Mutating a minibinder against Dorea lipoprotein signal peptidase

The binder covers a mostly helical face of lipoprotein signal peptidase from Dorea, where a broad stretch of hydrophobic side chains is bordered by lysines, arginines and acidic residues. The binder itself is a 71-residue protein with four helices. All structures and outcomes here are computed, so any statement about binding describes a predicted interface that nobody has tested at the bench.

Target sequence: MRTRIPGAVGTLFALDMAVKQYIEENVSETEEKSLCGTGILIRKVYNKGFAFNSMDSEPEKVKKASVMTTAAIGLLTIIEAFREGHMLSKIALTFLSAGALSNTYDRVVRGKVVDYIGIKSSHKILGNITANLADIYILLGSVFAFLKKKID

Starting binder: GPAEIVQDFIDSDDDSPEAFGRAFEKVVESLLEIYENGEDLMDEVDRLIDLQAALNPDSLQAIATRILRRQ

Each variant is compared with the parent, meaning the best design so far, and its mutations are carried forward only if it improves on that parent. Mutations always refer to the binder.

The first variant is V45F, in helix 3, where the valine rests against the target's L93. The result is a predicted loss. The phenylalanine reaches target A92, L93, L96 and A145, but the nearby salt bridge from binder D43 to target K149 disappears. The ring may be too bulky to fit without disturbing the helix, even in hydrophobic surroundings.

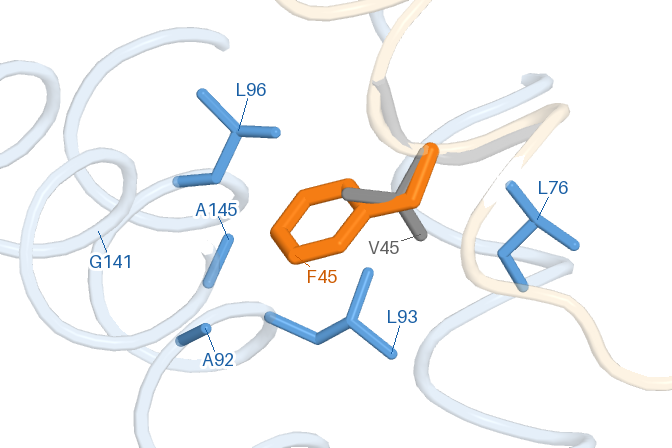
V45F beside target A92, L93, L96 and A145, with the old side chain in gray, the new one in orange and target residues in blue. Each close-up shows one of several predicted models, with close polar atoms joined by dashes; the text goes by what most predictions agree on, which may be fewer bonds.

Q61W replaces a helix 4 glutamine that lies against target D135 and I138. The predicted binding stays about level. Tryptophan keeps those neighbors, hydrogen bonds to D135 and extends to target L139, so there is evidently room for a large ring, though the added contacts bring no clear benefit.

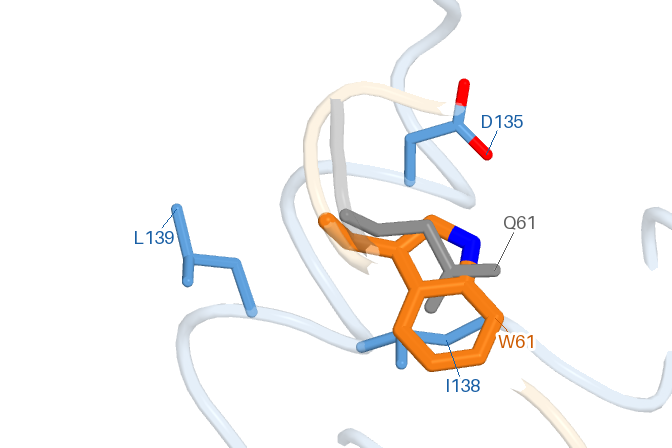
Q61W with target D135, I138 and L139.

E44D shortens a helix 3 glutamate that only grazes target L76. By the model, this makes little difference. Aspartate has the same charge and the same marginal contact, as one might expect at the edge of an interface.

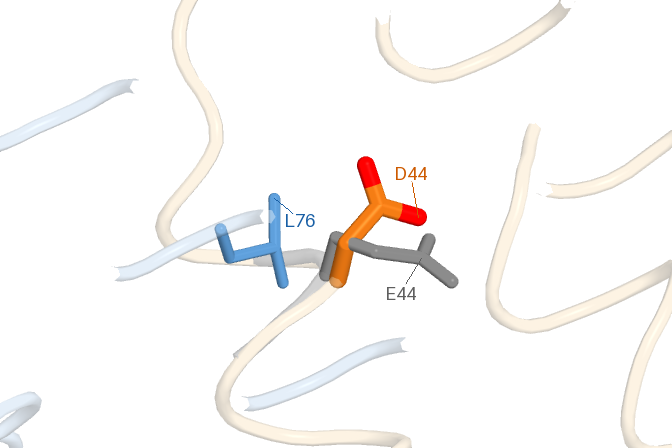
E44D near target L76.

In helix 1, F9V changes a phenylalanine that lies against target K61, K64 and M68 and makes a backbone hydrogen bond to K61. This variant is less likely to bind, by the model. Valine retains only M68, and binder F24 loses touch with that methionine. Lysines have long hydrocarbon stems beneath their charges, and the ring probably covers these in a way that valine cannot.

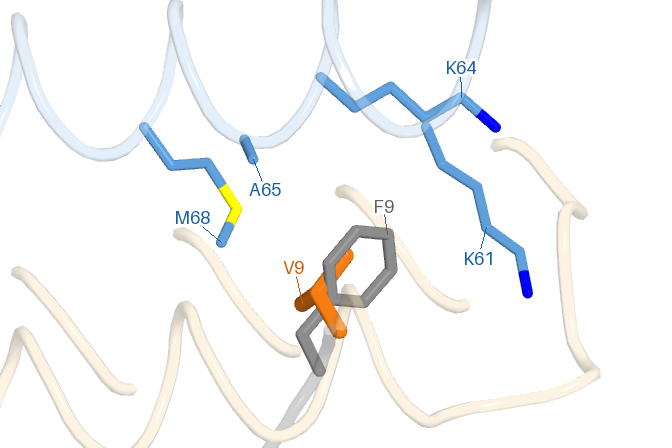
F9V with target K61, K64, A65 and M68.

A23S+L68I alters an alanine in helix 2 that contacts target M68 and a leucine in helix 4 that contacts target V143. The prediction is essentially unchanged. Serine still sits against the methionine, while isoleucine finds no lasting partner, which suggests that the V143 contact is dispensable.

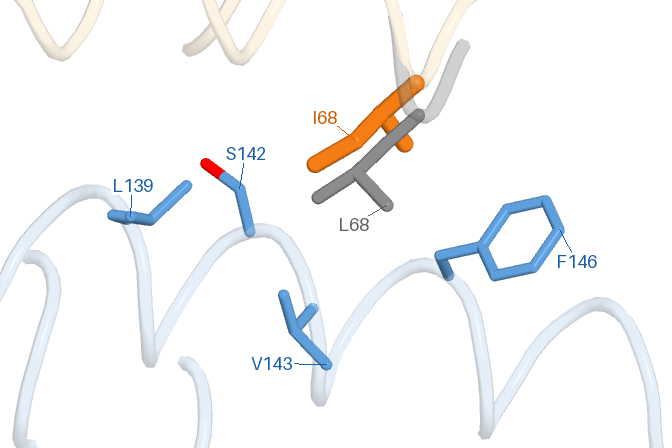
L68I with target L139, S142, V143 and F146.

F9E+L60Y pairs another replacement of the ring on target K61, K64 and M68 with a change to a helix 4 leucine touching target I129 and A131. Together they give a predicted loss. Glutamate forms a salt bridge with K64, and tyrosine hydrogen bonds to the backbone of target I119 and I129. However, binder positions 9, 23 and 24 all lose contact with M68. Given F9V, the missing ring is the likelier cause, though the tyrosine is never tested alone.

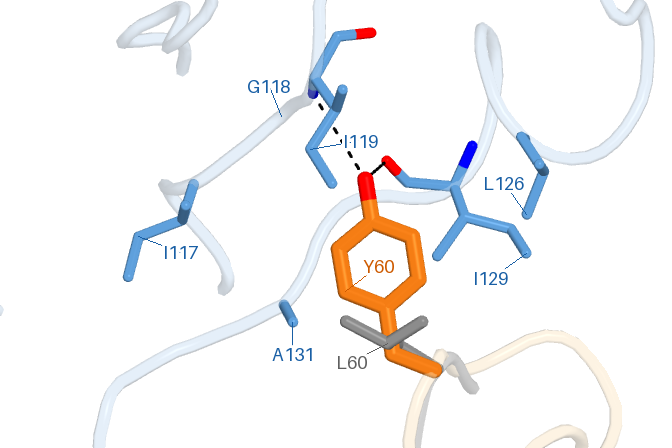
L60Y with target I119, I129 and A131.

M42Q+V45T makes two helix 3 positions more polar. The methionine contacts target S89, A145 and K148, and the valine contacts target L93. There is no clear predicted change. Glutamine hydrogen bonds to the backbone of A145 and leans on target K149, while threonine only brushes its hydrophobic neighbors. Threonine is close to valine in size, which may be why it is tolerated where phenylalanine is not.

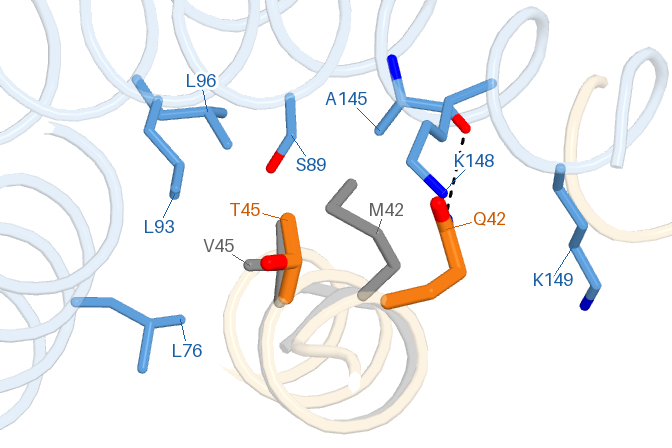
M42Q+V45T with target S89, L93, A145, K148 and K149.

E39K+Q61G reverses the charge of a loop residue that makes a backbone hydrogen bond to target R83, and removes the side chain lying on target D135 and I138. The variant is about as likely to bind as the parent, by the model. Lysine preserves the backbone bond, and glycine makes only faint contact. Neither original side chain seems essential.

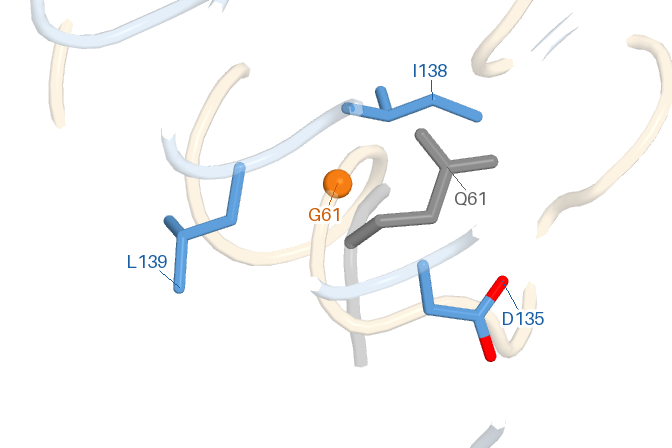
Q61G with target D135, I138 and L139.

Next comes L41P+N56D. The leucine, at the start of helix 3, contacts target L76, I79, E80 and R83, and the asparagine, in the loop after that helix, hydrogen bonds to target N47. This pair is a predicted gain and becomes the parent. Aspartate keeps the N47 bond and adds a salt bridge to target R107. Proline makes little contact, but binder Y35 now lies against L76 and R83 and hydrogen bonds to E80. Proline often suits a helix's first turn and may leave room for the tyrosine. Either mutation, or both, could be responsible.

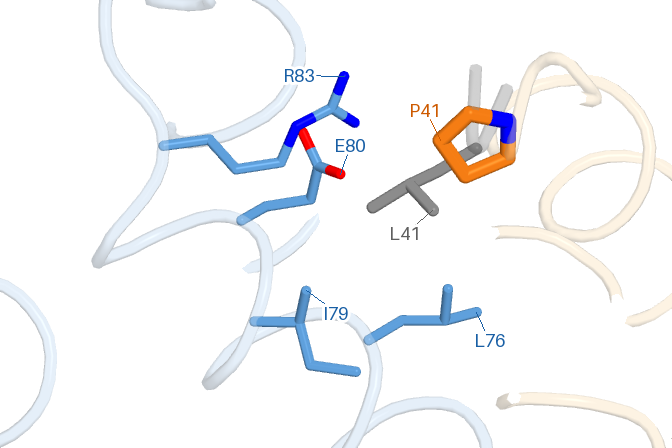
L41P with target L76, I79, E80 and R83.

D13F+Q61M changes a loop aspartate that skims target K61, along with the glutamine on target D135 and I138. The predicted binding holds steady. Phenylalanine settles against target E60 and K61, while methionine keeps only D135. Binder F9, S12 and D15 lose backbone hydrogen bonds to target K61 and K64, which may offset the new packing.

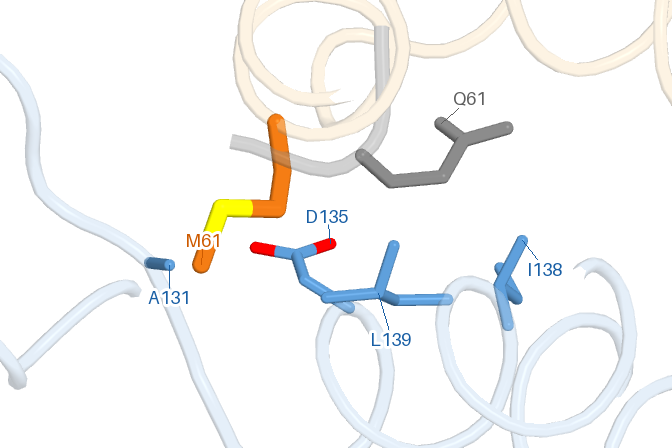
Q61M with target A131, D135, I138 and L139.

D43Y replaces the helix 3 aspartate that forms a salt bridge with target K149. By the model, the variant is less likely to bind. Tyrosine rests against the lysine but cannot balance its charge, a plausible reason for the drop. The far end of the interface also shifts, with the backbone bonds of binder F9 and S12 moving from target K61 to K64, so the cause may not be purely local.

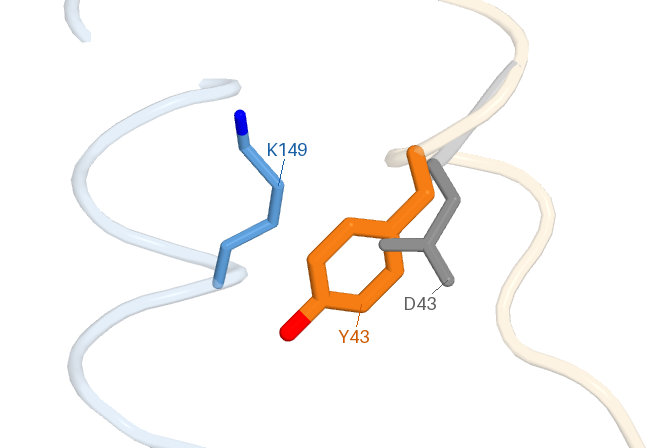
D43Y beside target K149.

M42W+L55T changes both ends of helix 3, where the methionine touches target S89 and A145 and the leucine touches target A65 and S66. A predicted loss follows. Tryptophan adds contacts with target A92, L93 and K148. Threonine keeps A65 and makes a backbone hydrogen bond with target F50, but gives up S66. Crowding at one end or thinner packing at the other could explain the result.

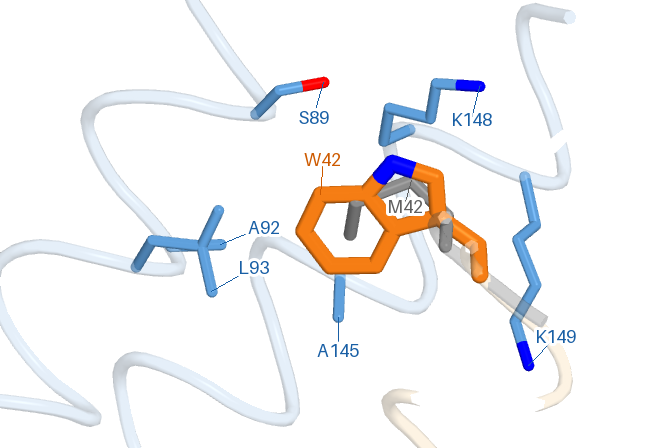
M42W with target S89, A92, L93, A145 and K148.

L55A trims that same leucine on target A65 and S66, this time as a single mutation. The outcome is a predicted loss. Alanine scarcely reaches target V62 and A65, and binder V6 also comes away from A65. Leucine's bulk appears to fill useful space here, which would fit the threonine result too.

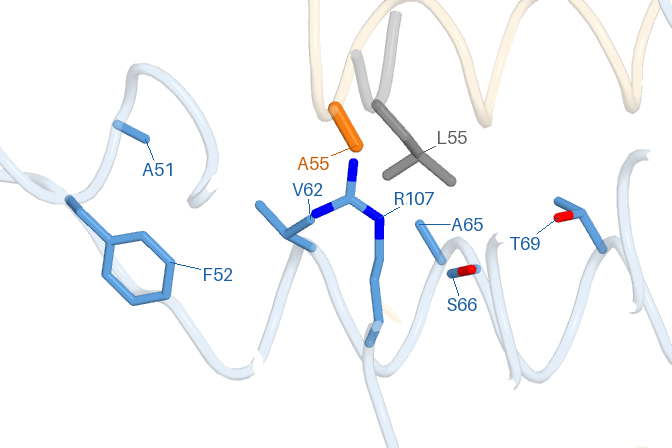
L55A with target V62, A65, S66 and T69.

P17D, at the start of helix 2, replaces a proline with no persistent target contact. This variant is more likely to bind, by the model, and joins L41P+N56D in the parent. The aspartate forms a salt bridge with target K64, while binder F20 gains target V67 and binder V27 gains target M68. The likely advantage is that it pairs with the lysine's charge while leaving the binder's F9 ring in place, unlike F9E.

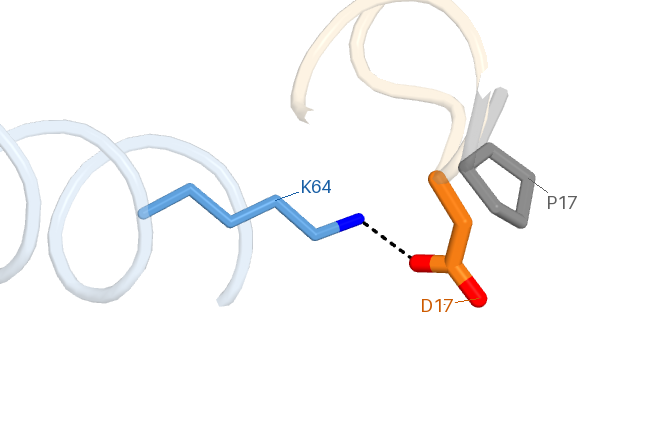
P17D beside target K64.

Q61H puts a histidine in place of the glutamine on target D135 and I138. It yields a predicted gain and is carried forward. Histidine keeps both contacts and adds target L139, which binder L60 now touches as well. A compact, polar ring may suit a spot where an acid adjoins hydrophobic residues. Still, tryptophan reaches the same residues without benefit in an earlier parent, so the contacts alone do not explain the difference.

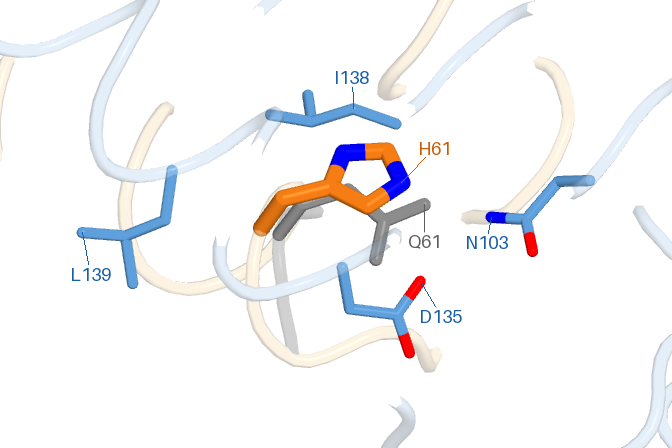
Q61H with target N103, D135, I138 and L139.

D13E+D40R changes two loop aspartates. Binder D13 has no regular partner in this parent, and binder D40 sits close to the like-charged target D152. The prediction hardly moves. Glutamate also stays clear of the target, and arginine only grazes D152. Removing the apparent repulsion seems to matter little, perhaps because these loop charges are exposed to water.

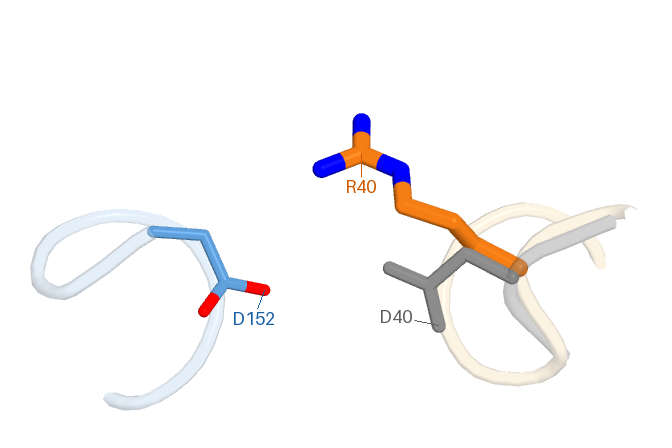
D40R near target D152.

L48I swaps in an isomer of the helix 3 leucine that lies on target A72 and I73. Predicted binding is much the same. Isoleucine holds both contacts, so this hydrophobic patch appears to accept either shape.

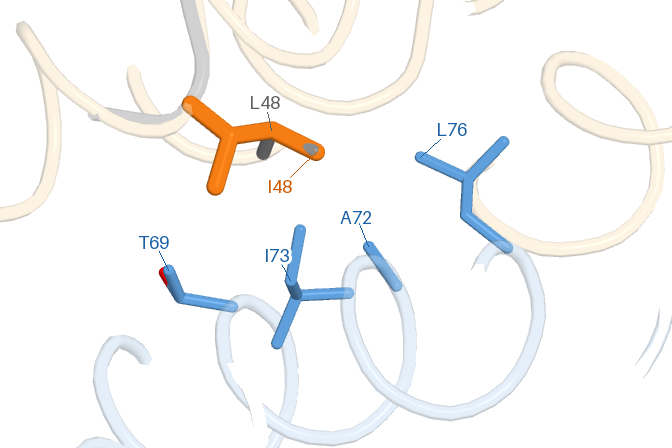
L48I with target T69, A72, I73 and L76.

F9M+D17A replaces the ring on target K61, K64 and M68 and the aspartate paired with K64. The combination is less likely to bind, by the model. Both new residues contact target F52 instead, and binder V6 leaves target A65 and M68, suggesting that this end of the binder has repositioned. The loss agrees with the earlier single mutations at both positions, though their shares cannot be separated.

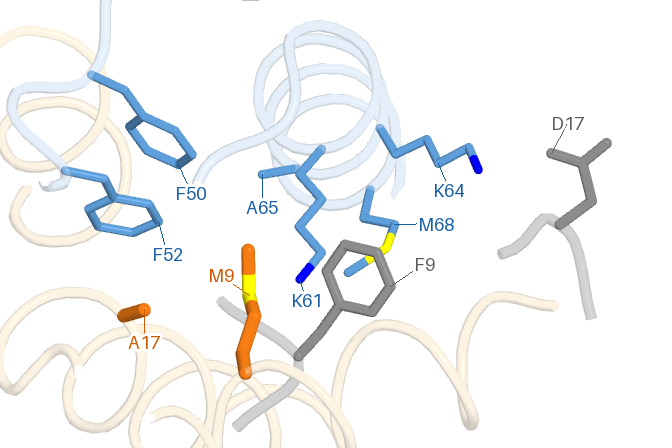
F9M+D17A with target F52, K61, K64 and M68.

The best design overall carries P17D+L41P+N56D+Q61H. Its interface is predicted with confidence, and it represents a large predicted gain over the starting binder.

Final binder: GPAEIVQDFIDSDDDSDEAFGRAFEKVVESLLEIYENGEDPMDEVDRLIDLQAALDPDSLHAIATRILRRQ

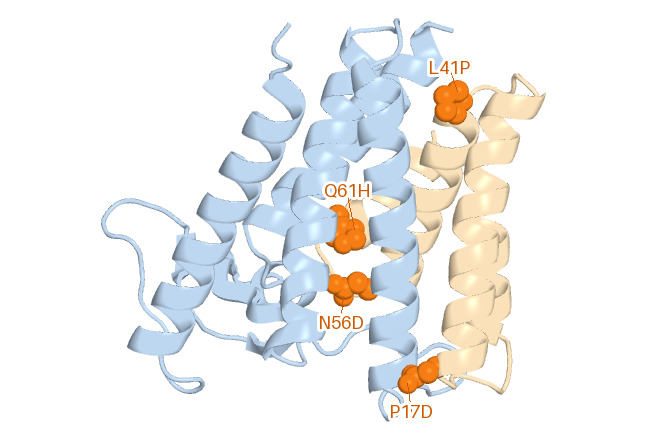
The final complex, with the target in pale blue, the binder in pale orange and the side chains that differ from the start as orange spheres.

For this target, the predictions favor a hydrophobic center with well-placed polar residues around it. Binder F9, F20 and F24 gather around target M68, and every variant lacking the ring at position 9 is a predicted loss. Binder L31 and a leucine or isoleucine at 48 cover the patch around target A72. Position 55 does best with leucine among the residues tried, and position 45 with something the size of valine. Histidine is the preferred residue at 61, against target D135, I138 and L139.

At the rim, the predictions favor aspartate at binder position 17, facing target K64. They also favor aspartate at 56, facing target R107, together with proline at 41, where neighboring binder Y35 bonds to target E80. Aspartate is preferable to tyrosine at 43, although in the final model it is binder D46 that pairs with target K149.

The changes to avoid, by the model, are removing the ring at 9, shrinking 55, putting a bulky aromatic at 45 and possibly at 42, and stripping the acids at 17 and 43. The substitutions tried at binder positions 13, 39, 40 and 44 offer little either way, and extra contacts alone are a poor guide to a predicted gain.